Variants of a minibinder against TsaE

The target is the tRNA threonylcarbamoyladenosine biosynthesis protein TsaE.

Target sequence: MPRFETALHFPDAEATAAFGRRLASLLAPGDVVLLSGPIGAGKSHLARACIAARLEVEGRVEDIPSPTFTLVQVYEVAGCEIWHADLYRLTHSDELVELGLEDAFASAICLIEWPDRLGDLAPAGALSIALSAAPDDSRTARLSSDDPRWAARLDGGTP

Starting sequence of the 66-residue binder: RRLRIRAYSLLKDFPPTDAEIAELRRQPPGPFRVREERRGGRIDRLVLEGDDYTVEIDDPRLARRR

Predicted starting complex, target first:
Amino acid sequence: MPRFETALHFPDAEATAAFGRRLASLLAPGDVVLLSGPIGAGKSHLARACIAARLEVEGRVEDIPSPTFTLVQVYEVAGCEIWHADLYRLTHSDELVELGLEDAFASAICLIEWPDRLGDLAPAGALSIALSAAPDDSRTARLSSDDPRWAARLDGGTP
Amino acid sequence: RRLRIRAYSLLKDFPPTDAEIAELRRQPPGPFRVREERRGGRIDRLVLEGDDYTVEIDDPRLARRR
């Protein structure tokens, strides 16, 4: 059972993006965010909002490309790396060594879409965000972690 | 370009196949122009060019060895 679990409601895509920007201010090197949910649930929208906030280009979120085919995209800002990965196309888990993603878990901010492809390699203490969509275009985000310190981090805004 | 994005490919052989390159061109916010960069006669990087950014896809075997 997770040591931390909560749920948020996003009435529209801007609310999803606003949460992504909030996460950007909380995350630090060594933090991993695992984004799950079906196609269209807002995983990439949340991730790109987070990246745009760290890059200080929030008005250009739509210009940030998806890593669906590249699999991993790395951004460098203010001496910090942000790794954005979409593991949908991952075929073998041993390919993660070739990506350098496991080393990045320890040293960078990582935003990982389709994280069940990690299997047992998912890092302990990662923040899991499971998104689901409703017919009215709202989203529910279920946040969970084995690291109970995420509760204070999300409430207080301190990493 | 203001925004430079580095990318890592999982493909066994570099560059990606013609079909995969066609998919890369069509990815949002595309379409991208795809440029090849060569060293010593070998393609060692693909560059997807957007309006205000680039995505650089290095040959992972060459990048790690060097």

All structures and changes in binding described here are computed predictions, not measurements.

1. With the swap A7Y, affinity for the target will probably fall far below that of the starting sequence, which remains the working design. Binder A7 lies in strand 1 and rests its methyl group against target T70. With tyrosine there, the binder has no reliable placement on the target. A likely reason is that the ring needs more room than this part of the interface offers.

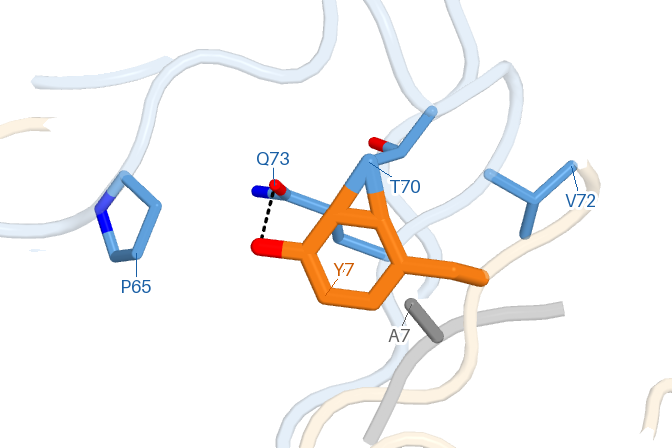
The A7Y swap, with the old side chain in gray, the new one in orange, and target residues P65, T70, V72 and Q73 in blue. Dashes in these pictures mark polar contacts in a single prediction; the text counts only contacts that most of the models share.

2. Following L10V and P29V, the complex shows impaired predicted binding, and neither swap is kept. Both sites are in binder loops, where L10 contacts target L71 and E95, and P29 lies against target D63 and P65. The new design's binding mode is uncertain. Valine has a shorter reach than leucine and restrains a loop less than proline, so either swap could be responsible.

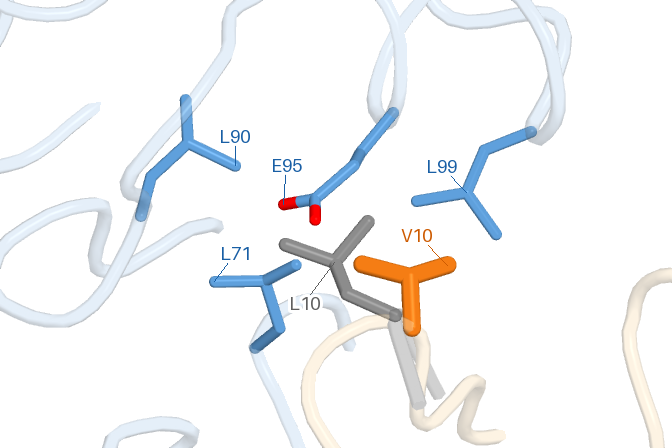
L10V with target residues L71, L90, E95 and L99.

3. I5N and L10F, when placed in the working design, shift predicted binding very unfavorably and are dropped. Binder I5, in strand 1, sits against target P65, Q73 and Y75, whose rings suit a nonpolar partner. No convincing complex emerges after the swaps. Asparagine may be too polar for that patch, and phenylalanine at binder position 10 may fit poorly beside target L71, but their effects cannot be separated.

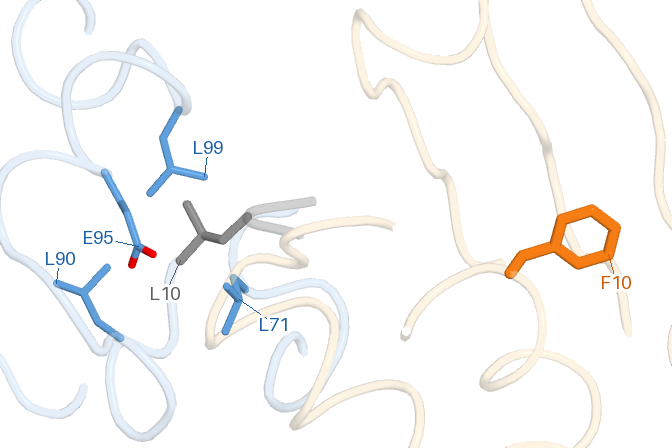
L10F, laid onto the earlier pose, with target residues L71, L90, E95 and L99.

4. Modelling indicates that R6M with P28L greatly weakens the interface, so the working design stands. Binder R6, in strand 1, forms a backbone hydrogen bond with target V74 and also leans on it, whereas loop residue P28 only grazes target P65 and S66. The variant cannot be positioned with confidence. Methionine could make the same backbone bond, so that contact alone does not explain the loss.

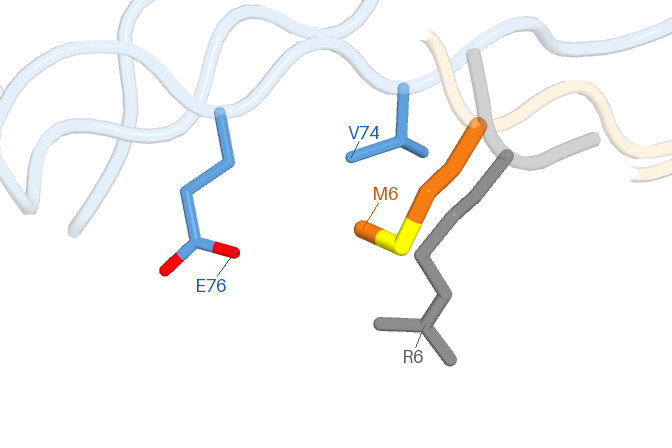
R6M with target residues V74 and E76.

5. The predicted affinity conferred by A7L and E23V trails that of the working design by a wide margin, and both are discarded. Binder E23, in helix 1, touches target F69 and forms a salt bridge with target R89. Valine cannot supply that charge, while leucine adds bulk where binder A7 meets target T70. Either effect might explain why the design finds no settled position.

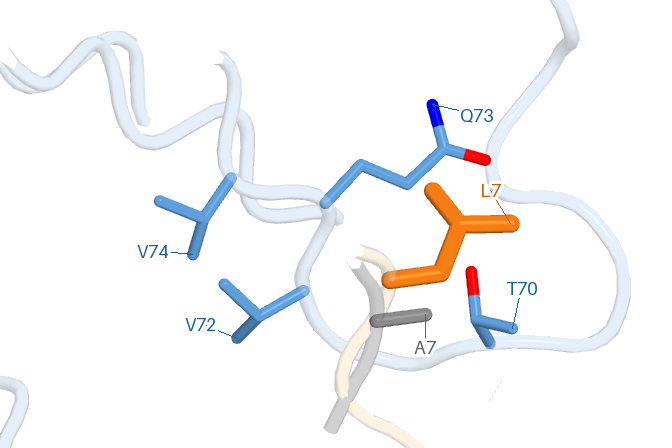
A7L with target residues T70, V72, Q73 and V74.

6. R6L with E23Y probably impairs binding severely, and the pair is not kept. The swaps alter both the binder strand that pairs with target V74 and the helix that faces target F69 and R89, leaving no dependable bound structure. Tyrosine could in principle lie against F69, but it cannot replace the salt bridge to R89. How much of the loss comes from position 6 is unresolved.

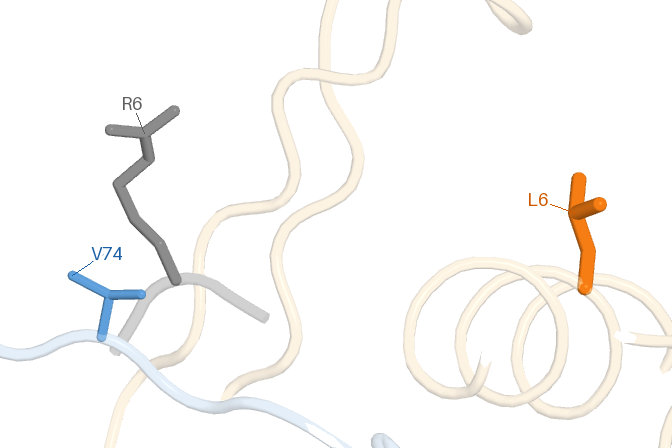
R6L, laid onto the earlier pose, with target residue V74.

7. With L10I, affinity for the target will probably stay about where it is. Isoleucine preserves the binder loop's contacts with target L71 and E95 and also reaches target L99. The added contact brings no clear advantage, which suggests that these equally sized aliphatic side chains serve about equally well here. The working design retains leucine.

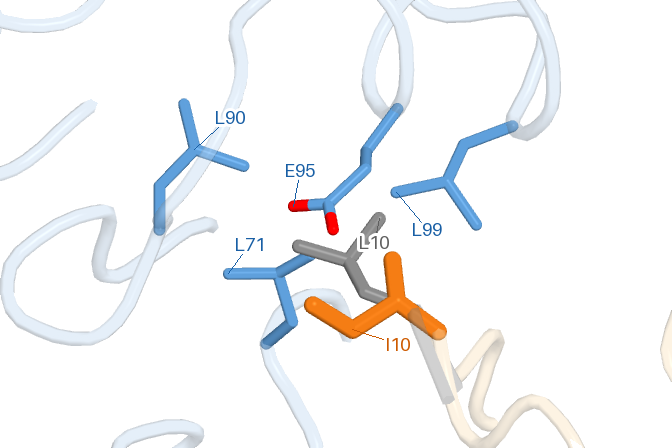
L10I with target residues L71, L90, E95 and L99.

8. Following A7N, the modelled complex shows greatly impaired binding, and alanine stays. The contact of binder A7 with target T70 gives way to an ill-defined arrangement of the two chains. Asparagine is much smaller than the tyrosine of design 1, yet it too is costly on its own. Both exceed alanine in size, which points to limited space, and burying an amide may add a further penalty.

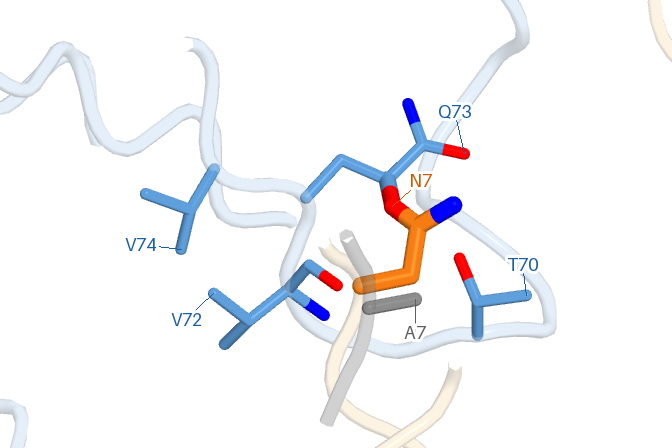
A7N with target residues T70, V72, Q73 and V74.

9. R6H and Y53W, introduced into the working design, shift computed binding sharply for the worse and are set aside. Binder Y53, in strand 4, lies against target D63 and P65, while binder R6 pairs with target V74. Tryptophan needs more space than tyrosine, and histidine lacks arginine's reach and dependable charge. With no trustworthy structure for the variant, the loss cannot be assigned to either.

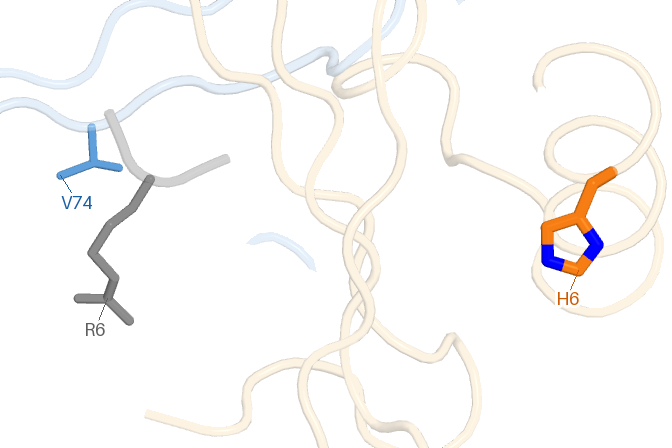
R6H, laid onto the earlier pose, with target residue V74.

10. Modelling indicates that A7G with L10P leaves the strength of the interface about the same. The binder does, however, sit differently. Its position 7 trades contact with target T70 for a backbone hydrogen bond to target L71, and its position 10 moves from target L71 and E95 to F69. Glycine's flexibility and proline's rigidity may together favor this alternative arrangement, but neither swap is carried forward.

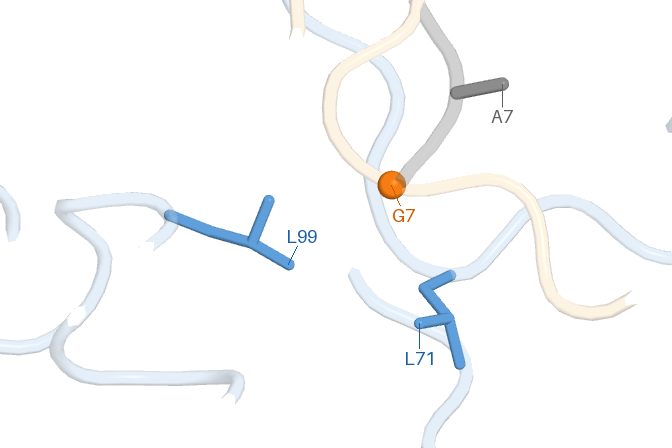
A7G, with the old binder laid onto the new pose, beside target residues L71 and L99.

11. The affinity expected from Q27Y trails that of the working design, so the swap is dropped. Binder Q27, in helix 1, lies against target F69. An aromatic partner for phenylalanine is chemically plausible, but the tyrosine variant has no well-defined place on the target. The rigid ring may be harder to accommodate here than a slim, flexible side chain.

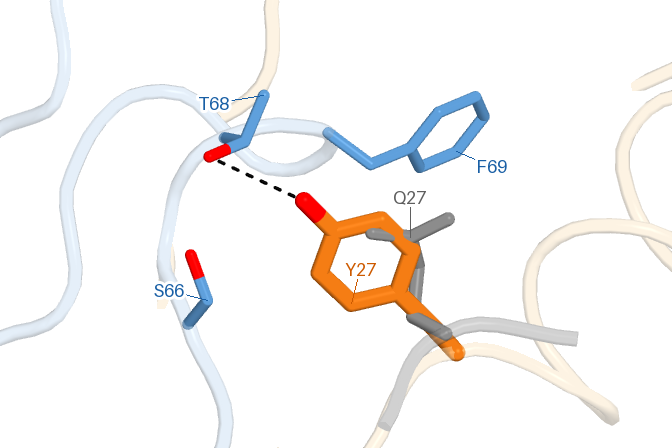
Q27Y with target residues S66, T68 and F69.

12. R6Y with S9T probably impairs binding heavily, and the working design is unchanged. Both swaps fall in binder strand 1, where R6 pairs with target V74 and S9 only brushes target T70. The resulting complex is too uncertain to describe. A ring and an extra methyl group might disturb the fit of the paired strands, although neither is tested alone.

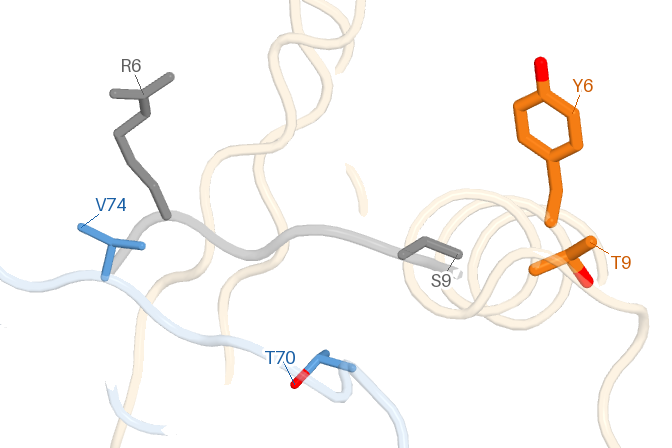
R6Y and S9T, laid onto the earlier pose, with target residues T70 and V74.

13. With Q27S and P28Y, affinity for the target will probably increase, and this variant becomes the working design. Where binder P28 only skims target P65 and S66, Y28 extends from the loop to lie against target P65, T70 and Q73, with a hydrogen bond to Q73. Binder S27 is left with marginal contact to target P65, S66 and F69. Elsewhere, binder L3 leaves target L55, and binder Y53 leaves target D63 and P65. Tyrosine's combination of a broad ring and a polar tip plausibly outweighs these losses, though its effect is not isolated from that of serine.

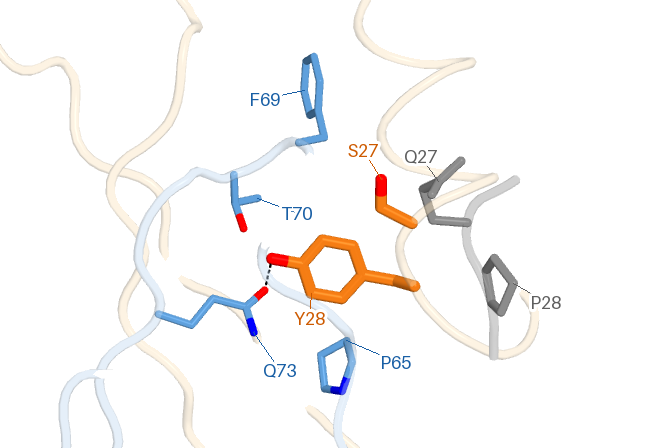
P28Y and Q27S, with the old binder laid onto the new pose, beside target residues P65, F69, T70 and Q73.

14. Following L10P and L24F, the complex shows weaker predicted binding, and neither swap is retained. Binder P10 touches target L71 as leucine does, and F24 in helix 1 adds target T70 to the existing contact with F69. Binder L3 and I57 regain target L55 and T70, respectively, but binder Y8 loses target W83 and binder Y28 no longer rests on target Q73. The lost tyrosine contacts may matter more than those gained.

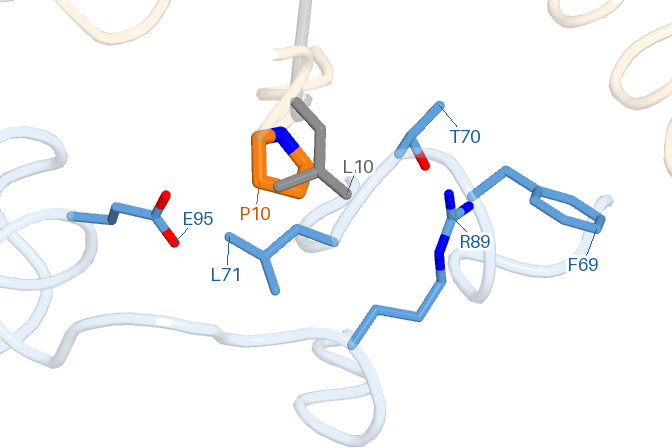
L10P with target residues F69, T70, L71, R89 and E95.

15. I5E and D52L, when placed in the working design, lower predicted binding steeply and are rejected. Binder loop residue D52 has a backbone hydrogen bond to target R60 but sits near the like charge of target D63, so leucine could relieve some repulsion. Glutamate at binder position 5, however, brings a charge to the largely nonpolar patch of target P65, Q73 and Y75. No reliable complex results. As in design 3, a polar replacement for I5 is a plausible but unproven cause.

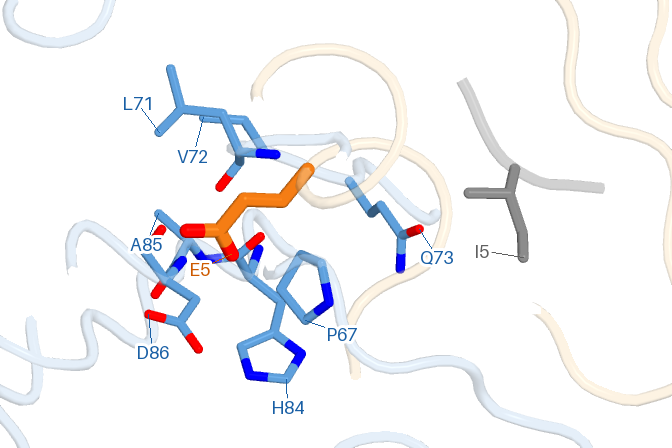
I5E, laid onto the earlier pose, with target residues including P67, L71, V72 and Q73.

16. Modelling indicates that R4Y with S27Q strengthens the interface, and both swaps enter the working design. Binder R4, in strand 1, lightly touches target V74 and Y75, whereas Y4 makes no lasting contact. Glutamine, restored at position 27, hydrogen-bonds to target S66 and lies against target T68. Binder A7 also gains target Q73, and binder L10 gains packing and a backbone hydrogen bond with target T70. In exchange, binder Y8 loses its packing with target V72 and W83, and binder S9 with target T70. Glutamine's longer polar reach is the more visible explanation, but an indirect contribution from Y4 remains possible.

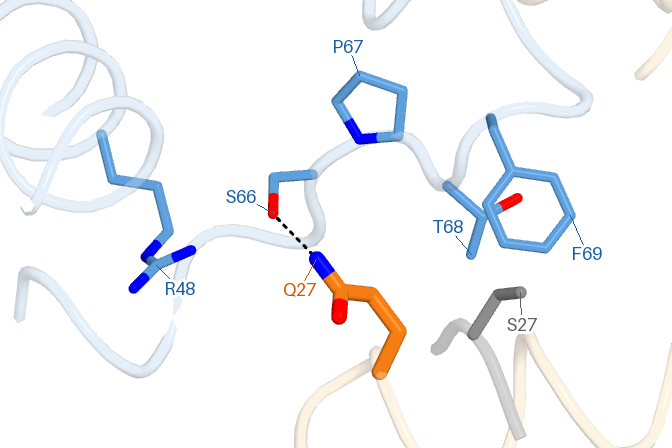
S27Q with target residues R48, S66, P67, T68 and F69.

17. The computed affinity conferred by K12L exceeds that of the working design, and the swap is adopted. Binder K12, in a loop, has no stable partner on the target, while leucine settles against target F69. This lone swap probably helps by covering more of the aromatic ring with a nonpolar side chain. The binder also shifts, so that its R1 gains a backbone hydrogen bond to target R60 and its L3 meets target R60 and I64. Binder A7 and Y8 release target Q73 and L99, respectively, and the backbone bond from binder L10 to target T70 is lost.

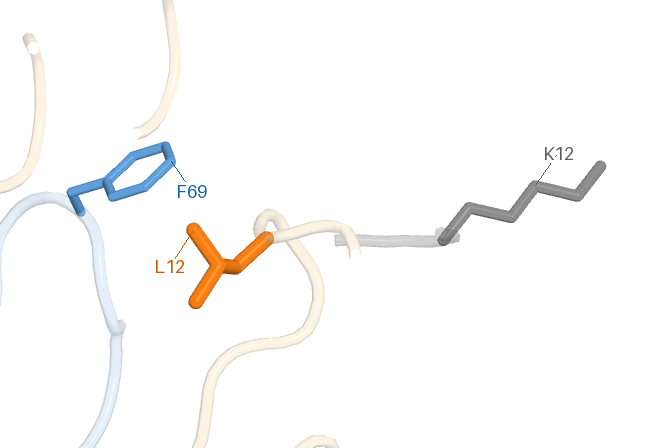
K12L, with the old binder laid onto the new pose, beside target residue F69.

18. R6D with L10M probably causes a large loss of binding, and the pair is not kept. In the working design, binder R6 forms a salt bridge with target E81 as well as pairing with V74, and binder L10 contacts target E95 and L99. The variant has no credible bound position. Aspartate could turn the attraction to E81 into repulsion, which seems more disruptive than exchanging leucine for methionine, although the swaps are not separated.

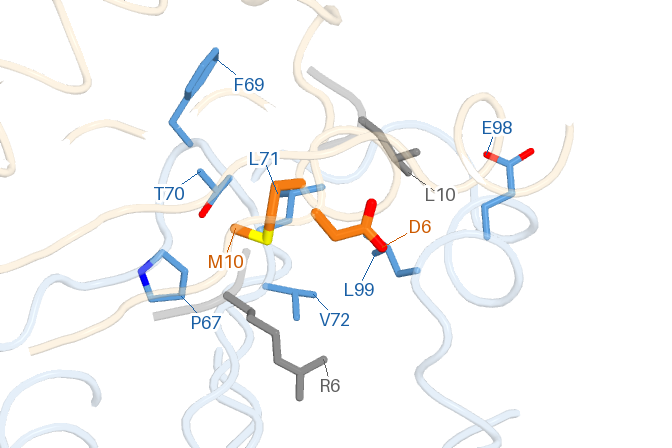
L10M and R6D, laid onto the earlier pose, with target residues including F69, T70, L71, V72 and L99.

19. With Y4A and L12P, affinity for the target will probably decrease, so the working design stands. Binder Y4 by now just grazes target V74 and Y75, and alanine makes no persistent contact. Proline at position 12 gives up the contact with target F69. Neighboring binder L11 also loses target R89, although binder Q27 gains target T68. Uncovering F69 would be consistent with design 17, but alanine may also support strand 1 less well than tyrosine.

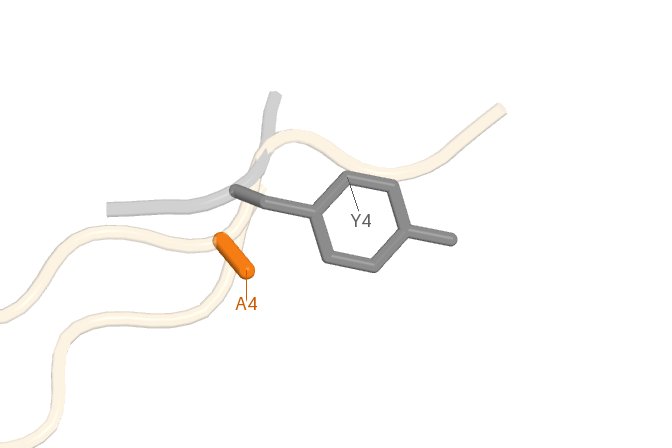
Y4A, with no target residue close enough to be drawn.

The best design overall is design 17, whose predicted binding is far better than that of the start and whose interface is modelled with confidence. It carries R4Y, K12L and P28Y, with position 27 back at its original glutamine.

Final binder sequence: RRLYIRAYSLLLDFPPTDAEIAELRRQYPGPFRVREERRGGRIDRLVLEGDDYTVEIDDPRLARRR

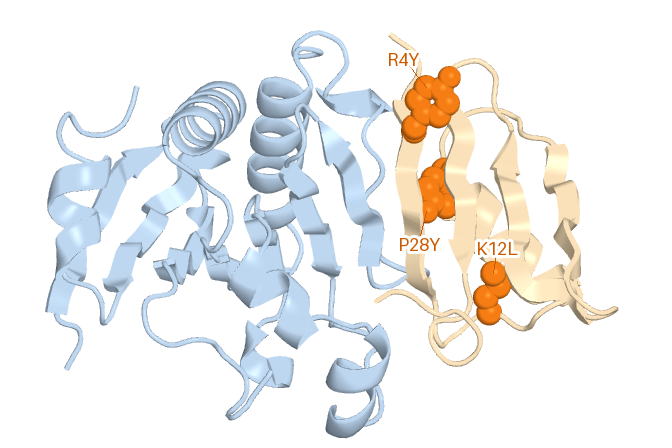
The whole final complex, with the target in pale blue, the binder in pale orange, and the side chains that differ from the start as orange spheres.

The predictions favor a binder that pairs a strand with the target, using the backbones of R6 and Y8 to hydrogen-bond with target V74 and V72. Along that strand they favor nonpolar I5 against target P65, Q73 and Y75, positive R6 near target E81, a small residue at position 7 beside target T70, and aromatic Y8 against target V72, V74 and W83. Leucine and isoleucine fare alike at binder position 10.

They also favor enclosing target F69, here with binder L11, L12 and L24 together with E20 and E23, the last of which forms a salt bridge to target R89. Leucine at position 12 is the only gain traced to a single swap. Nearby, the favored pair is a flexible glutamine at binder position 27, hydrogen-bonding to the target loop from S66 to T70, and a tyrosine at 28 that covers target P65 and bonds to Q73.

The predictions argue most directly against side chains larger than alanine at binder position 7 and against tyrosine at 27. They also disfavor polar residues at 5, proline at 12, and replacement of R6 or E23, although that evidence comes entirely from paired swaps.